User: The target is a 30S ribosomal protein homolog from Bacillota.

Target sequence: MELNKEIIKGHVESIILSLLQEKDLYGYEISKLIRENSKEAFEVKDGTLYVVLKRLEKLGLVISYWGDCKSGGGRRKYFKITEDGVNYLKEKKSEWEFLKSIMNIFLGGE

Starting minibinder: SQEIEDALEMVGDFGLMLAPEVSPHEVVRRLEAFKVEVRPYYSQATLREAVKLVNRYIAIFEAKANQ

Modelled complex:
Amino acid sequence: MELNKEIIKGHVESIILSLLQEKDLYGYEISKLIRENSKEAFEVKDGTLYVVLKRLEKLGLVISYWGDCKSGGGRRKYFKITEDGVNYLKEKKSEWEFLKSIMNIFLGGE
Amino acid sequence: SQEIEDALEMVGDFGLMLAPEVSPHEVVRRLEAFKVEVRPYYSQATLREAVKLVNRYIAIFEAKANQ
């Protein structure tokens, strides 16, 4: 069964926030984790990923900072979920659970 | 305008974050794709400025790829 990409596209923000709730990540790492956790069923293109990350930052749901990368090399821009981001994600999880309960009444087996 | 400044910052961040992770050839490929992928999110004026900066990074990494 293939995932409908148009449906998941509206939820990219929540997916990113859920990953950042576990630890601070940089953009390449976020892209990689989305593919791995979805078992290659879903990917977010770089352009979309960085546009969404910038939007999350402007809304105050994440912050960014420069961290060390490899020994003495370049620098990586890490993203960190804020308290507002955690609250936003909590609301989105509740909305998702409610949607699932409604859909299960009409679609889920009977 | 603020939209242009945000877009240019995003382009700079993308280039800086990508370079240490992948080869110069891959950087060029991803920068070319990036120009197309961001079109739906910005005005034509913003895209012109963002594309100028992306093209500057592409030229830099093309030179590195040929070394």

Expert: Nothing here comes from an assay; all structures and effects on binding are a model's predictions.

User: What does the binder edit V38→Q do in the first trial?

Expert: It is predicted to diminish binding. V38, in helix 2, rests against the target's G47 and V51, and with glutamine the model cannot place the binder reliably. A longer, polar side chain probably suits that nonpolar patch poorly.

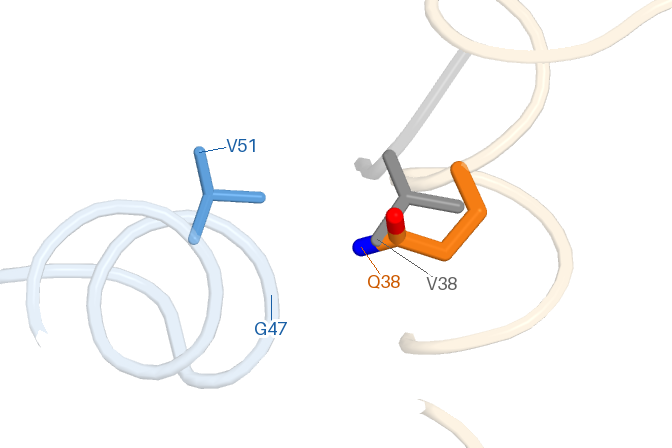
V38→Q near G47 and V51, with the old side chain gray, the new one orange and target residues blue. Throughout, dashed lines are the polar contacts of just the one model drawn; the description keeps to bonds found in a majority of the models.

User: What about M17→Q, F34→S and E37→L together?

Expert: That variant ranks lower. In the parent sequence, M17 touches the target's Y50 and K77, F34 covers its D46 and G47, and E37 meets its K45 and hydrogen-bonds to the G47 backbone. No dependable complex emerges. Two hydrophobic side chains and a charge go at once, so no single edit takes the blame.

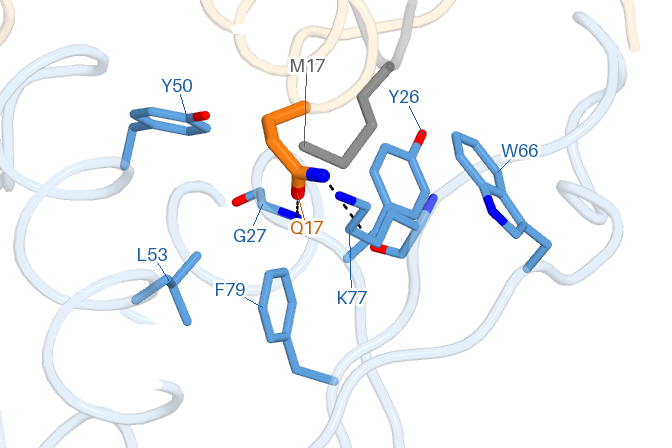
M17→Q among target residues including Y50, W66 and K77.

User: How does E21→F fare?

Expert: It is predicted to be harmless, with no gain, so the parent sequence stays. This helix 1 position trades a salt bridge to the target's R76 for ring packing against Y28 and R76. Binder residues D13 and F34 also reach target Y50, while M17 leaves target K77. The gains and losses may cancel.

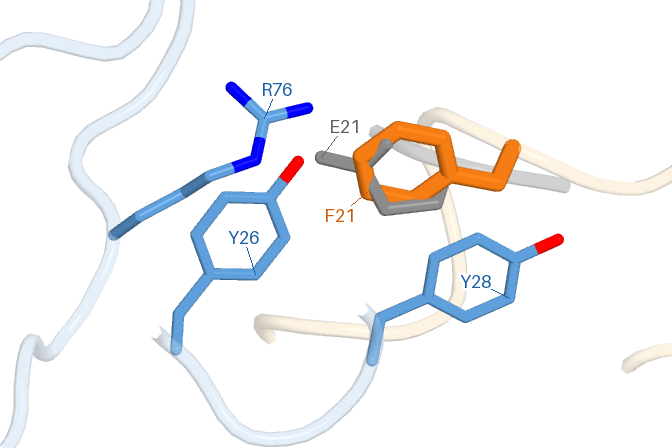
E21→F beside the target's Y26, Y28 and R76.

User: And E37→N alone?

Expert: The design is less likely to bind, by the model. E37 lies against the target's K45 and accepts a hydrogen bond from the G47 backbone; the asparagine variant has no clear placement. Lost charge or shorter reach could be responsible.

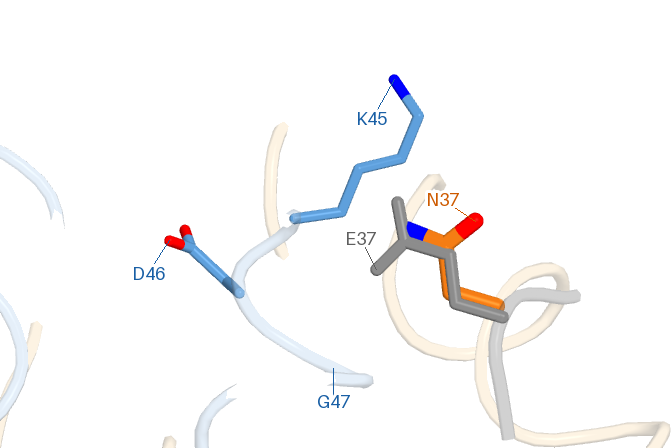
E37→N with the target's K45, D46 and G47.

User: What happens with M10→V, F14→V and V38→Q?

Expert: The combination is predicted to be harmful. M10 and F14, in helix 1, both touch the target's Y50, with M10 also on its V51 and F14 on its D46. The new contacts are uncertain. Valine is shorter and less favorable in helices, but V38→Q already ranks lower alone, so the valines' share is unknown.

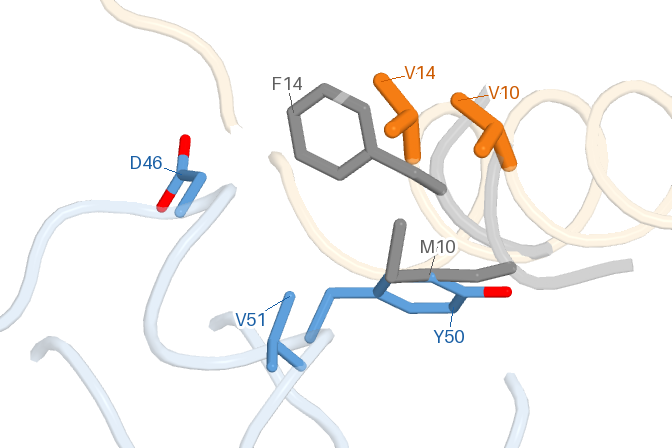
M10→V and F14→V facing the target's D46, Y50 and V51.

User: And F14→Y, R30→N and Y41→I?

Expert: They rank lower, with no trustworthy arrangement of the chains. The edits alter the ring lying on the target's D46 and Y50, remove the arginine paired with its D46, and shorten a side chain touching its V51. Any of these could matter.

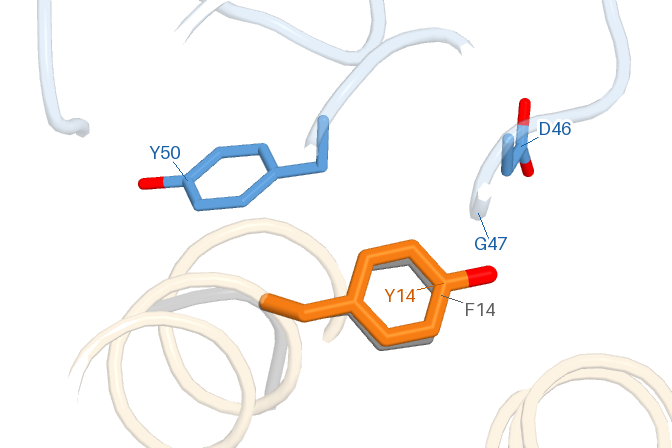
F14→Y next to the target's D46, G47 and Y50.

User: What does R30→N do by itself?

Expert: It is predicted to diminish binding. R30 forms a salt bridge from helix 2 to the target's D46, which neutral asparagine cannot do, and the binder's position becomes uncertain. That suggests the charge pair matters.

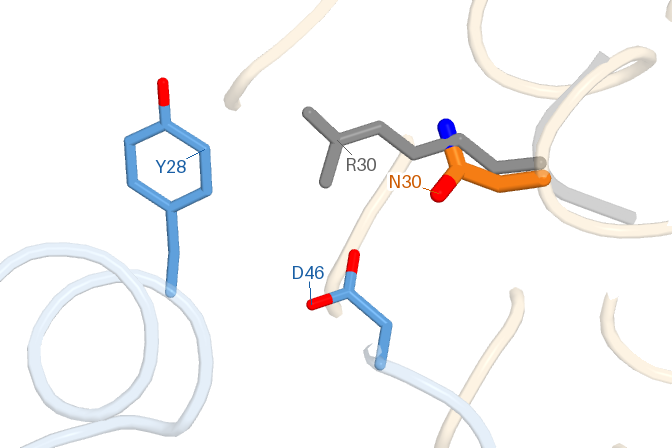
R30→N near the target's Y28 and D46.

User: How about M10→W?

Expert: Tryptophan ranks lower and gives no reliable complex, leaving the starting design as the parent sequence. Flexible methionine fits against the target's Y50 and V51, where a rigid double ring may be too bulky.

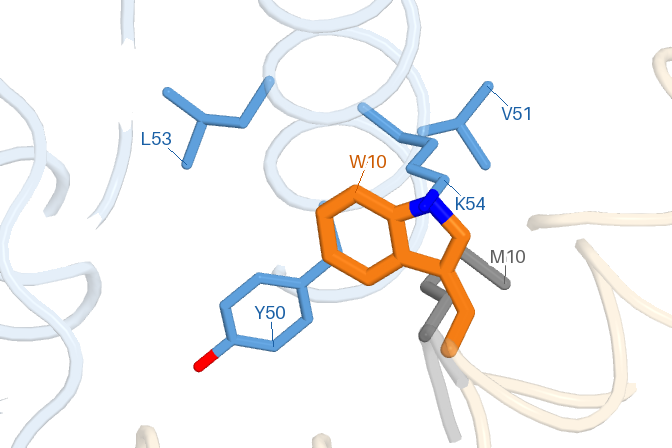
M10→W with the target's Y50, V51, L53 and K54.

User: What comes of G15→A, L16→N and A50→I?

Expert: Together they are predicted to boost binding greatly, and all three enter the parent sequence. L16 touches the target's W66, whereas none of the new residues holds a steady target contact. Elsewhere, the binder's D13 gains target Y50, M17 shifts from target K77 to Y28, and E21 hydrogen-bonds to target Y26, while E37 loses its packing against target G47.

Alanine favors a helix more than glycine does, so A15 may steady helix 1, and I50 in helix 3 may improve the binder's own packing. Both are inferences, since this trial isolates no edit.

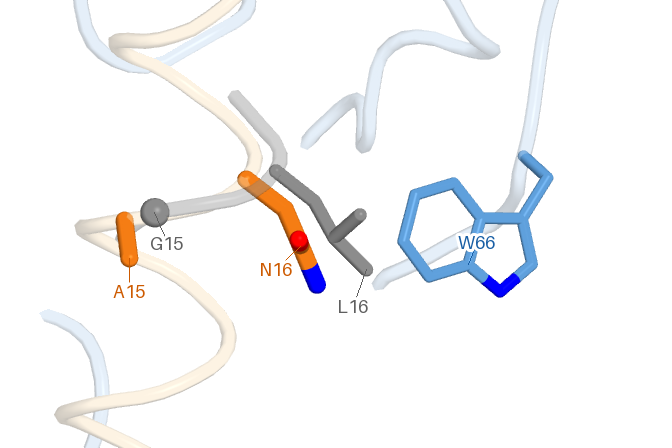
L16→N and G15→A with the target's W66.

User: What about A65→L?

Expert: It ranks about level and is not kept. Neither side chain, near the end of helix 3, makes lasting contact with the target, which probably explains the indifference.

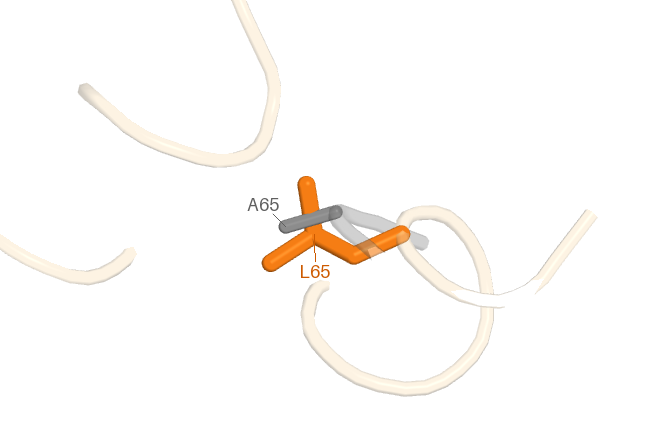
A65→L, with no target residue close enough to draw.

User: And M17→I, E37→H and V38→L?

Expert: By the model, this variant is far less likely to bind. In the parent sequence, M17 sits against the target's Y28 and Y50, E37 hydrogen-bonds to its backbone at D46 and G47, and V38 meets its G47 and V51. The replacements cannot be placed with confidence. Branching at 17, lost negative charge at 37 or added bulk at 38 could each spoil the fit.

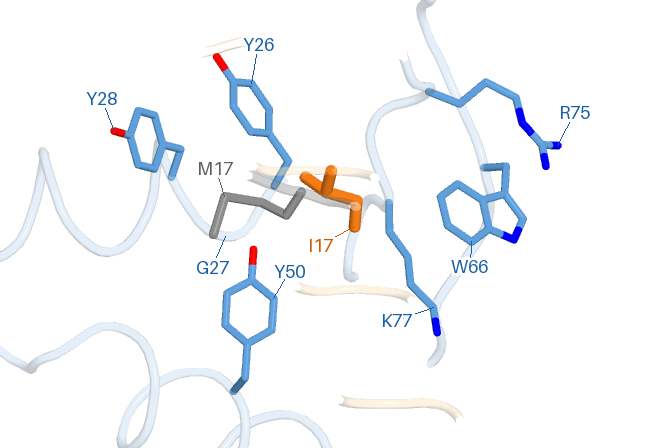
M17→I among target residues including Y26, Y28 and Y50.

User: How does E37→D compare?

Expert: It is predicted to be harmless, though the parent sequence keeps glutamate. Aspartate still touches the target's K45 and bonds to the G47 backbone, giving up the bond to D46 and adding packing against G47. Since similarly sized asparagine ranks lower, albeit in an earlier parent sequence, charge seems to matter more than length.

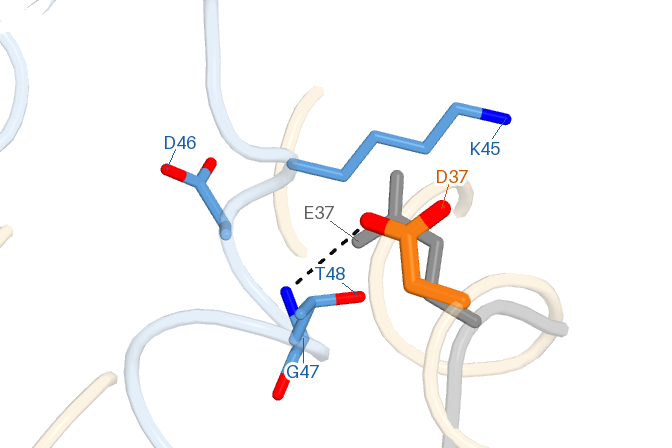
E37→D beside the target's K45, D46, G47 and T48.

User: What does E21→N do?

Expert: Predicted binding is about unchanged, and E21 stays. Glutamate hydrogen-bonds to the target's Y26, lies against Y26 and Y28, and pairs with R76. Asparagine only grazes Y26 and R76, while the binder's M17 picks up Y26. Despite its contacts, E21 appears replaceable.

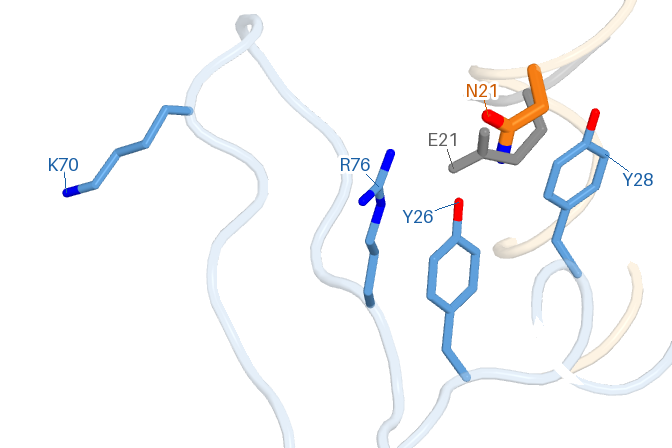
E21→N near the target's Y26, Y28 and R76.

User: And Y42→L?

Expert: That edit is predicted to be very harmful. Y42, in the loop after helix 2, leans on the target's V51, and with leucine no convincing complex forms. The ring may supply needed reach or support the loop, but that contact alone hardly explains so large a drop.

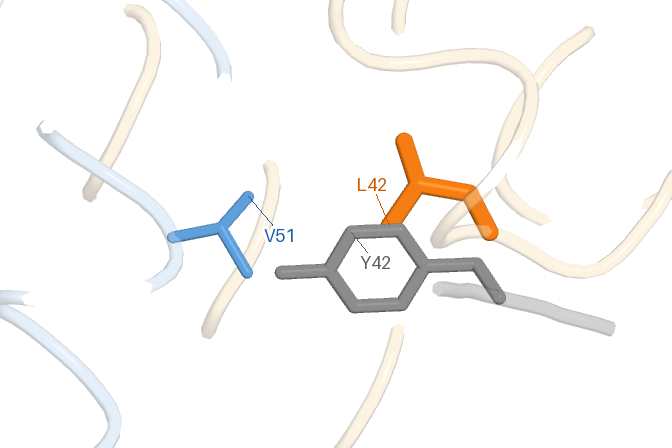
Y42→L with the target's V51.

User: What about its neighbor, Y41→V?

Expert: It ranks far lower. Y41 reaches from helix 2 to the target's K9, T48 and V51, hydrogen-bonding to T48. Valine retains only V51, and the binder's D6 also stops packing against target K58. The site seems to need tyrosine's reach, its hydroxyl or both.

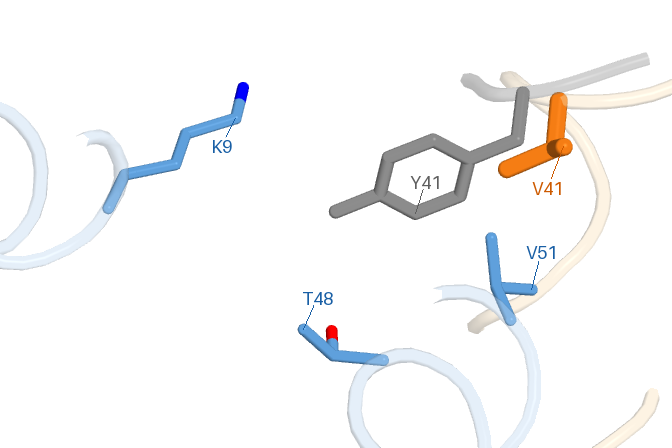
Y41→V facing the target's K9, T48 and V51.

User: How do the binder edits E21→D, A45→V and V51→T fare?

Expert: They are predicted to diminish binding. D21 preserves the hydrogen bond to the target's Y26, the contact with Y28 and the salt bridge to R76, losing only the packing against Y26. Binder positions 45 and 51, in helix 3, have no stable target contact before or after. The contacts explain little; the cost may lie in the binder's own fold.

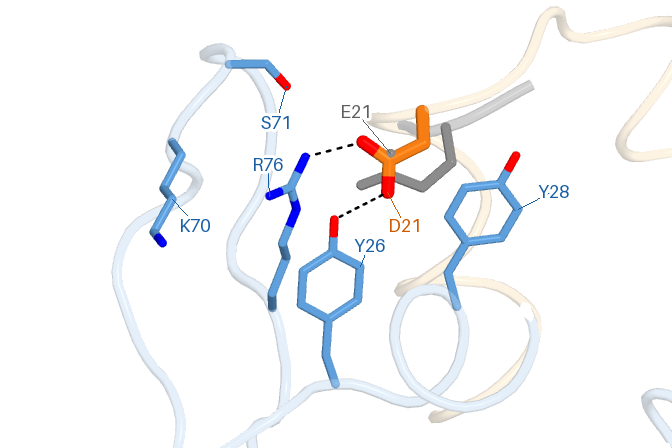
E21→D with target residues including Y26, Y28 and R76.

User: What happens with R30→T?

Expert: The model makes this design much less likely to bind. Threonine scarcely reaches the target's D46, and the salt bridge is gone. The binder's E37 gains packing against target G47, but D6 and M17 lose theirs against target K58 and Y28, respectively, and E21 loses its hydrogen bond to target Y26. As with R30→N, removing the long, positive side chain appears to unsettle the wider interface.

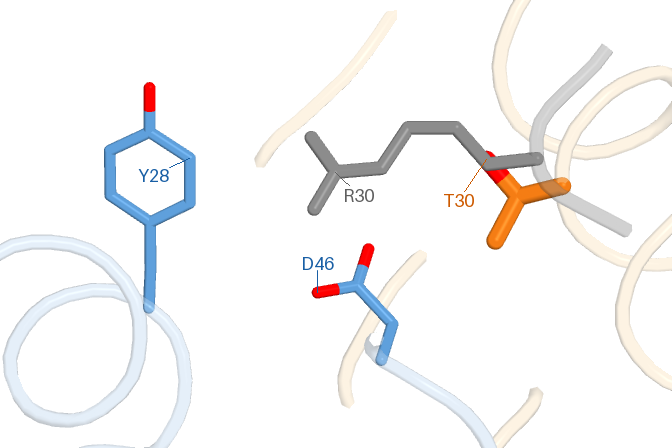
R30→T near the target's Y28 and D46.

User: And P20→N?

Expert: It is predicted to be helpful and joins the parent sequence. P20, in helix 1, only brushes G74 in a target loop. Asparagine settles against G74 and hydrogen-bonds to the backbone of G74 and R75, which proline's side chain cannot do. The binder's M17 also gains packing and a backbone hydrogen bond with target Y26. A small amide plausibly suits the exposed backbone of this glycine-rich loop.

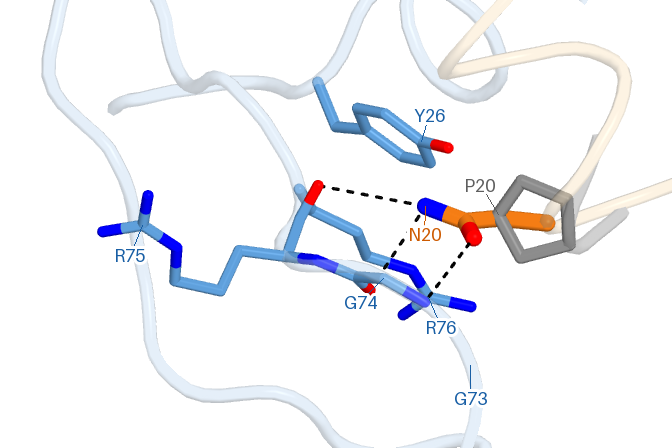
P20→N beside the target's Y26 and loop residues G73 to R76.

User: Which design ranks highest overall?

Expert: The one carrying G15→A, L16→N, P20→N and A50→I, which ranks far above the start and has a confidently predicted interface.

Final sequence: SQEIEDALEMVGDFANMLANEVSPHEVVRRLEAFKVEVRPYYSQATLREIVKLVNRYIAIFEAKANQ

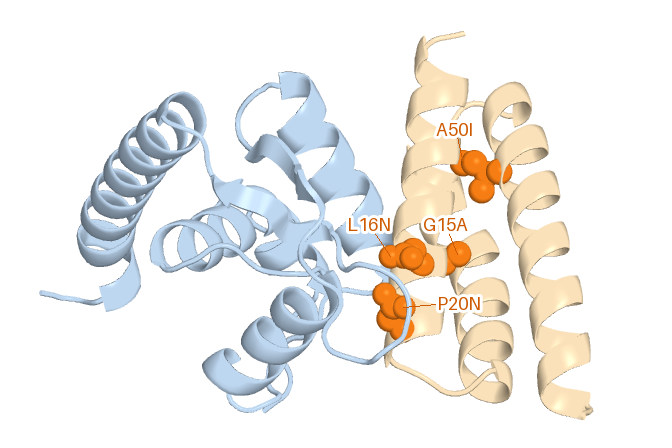
The final complex, with the target pale blue, the binder pale orange and side chains that differ from the start as orange spheres.

User: What does this target want from a binder?

Expert: The predictions favor a hydrophobic face over the target's G47, Y50 and V51, built from the binder's M10, F14, M17, F34, V38, Y41 and Y42. Single edits support methionine over tryptophan at 10, valine over glutamine at 38 and, strongly, tyrosine over smaller aliphatic residues at 41 and 42. Positions 14, 17 and 34 change only in combinations, so their needs are less certain.

Around that face, the model prefers arginine at 30 for the target's D46, an acidic residue at 37 for its G47 backbone, and asparagine at 20 for its loop at G74 and R75. The binder's D6, E9 and D13 pair with target lysines but are never varied, while position 21 tolerates quite different side chains. A15, N16 and I50 are favored as a set, possibly for supporting the fold.

The edits to avoid, by these predictions, are those that neutralize 30 or 37, shrink 41 or 42, crowd position 10, or put a longer polar residue at 38.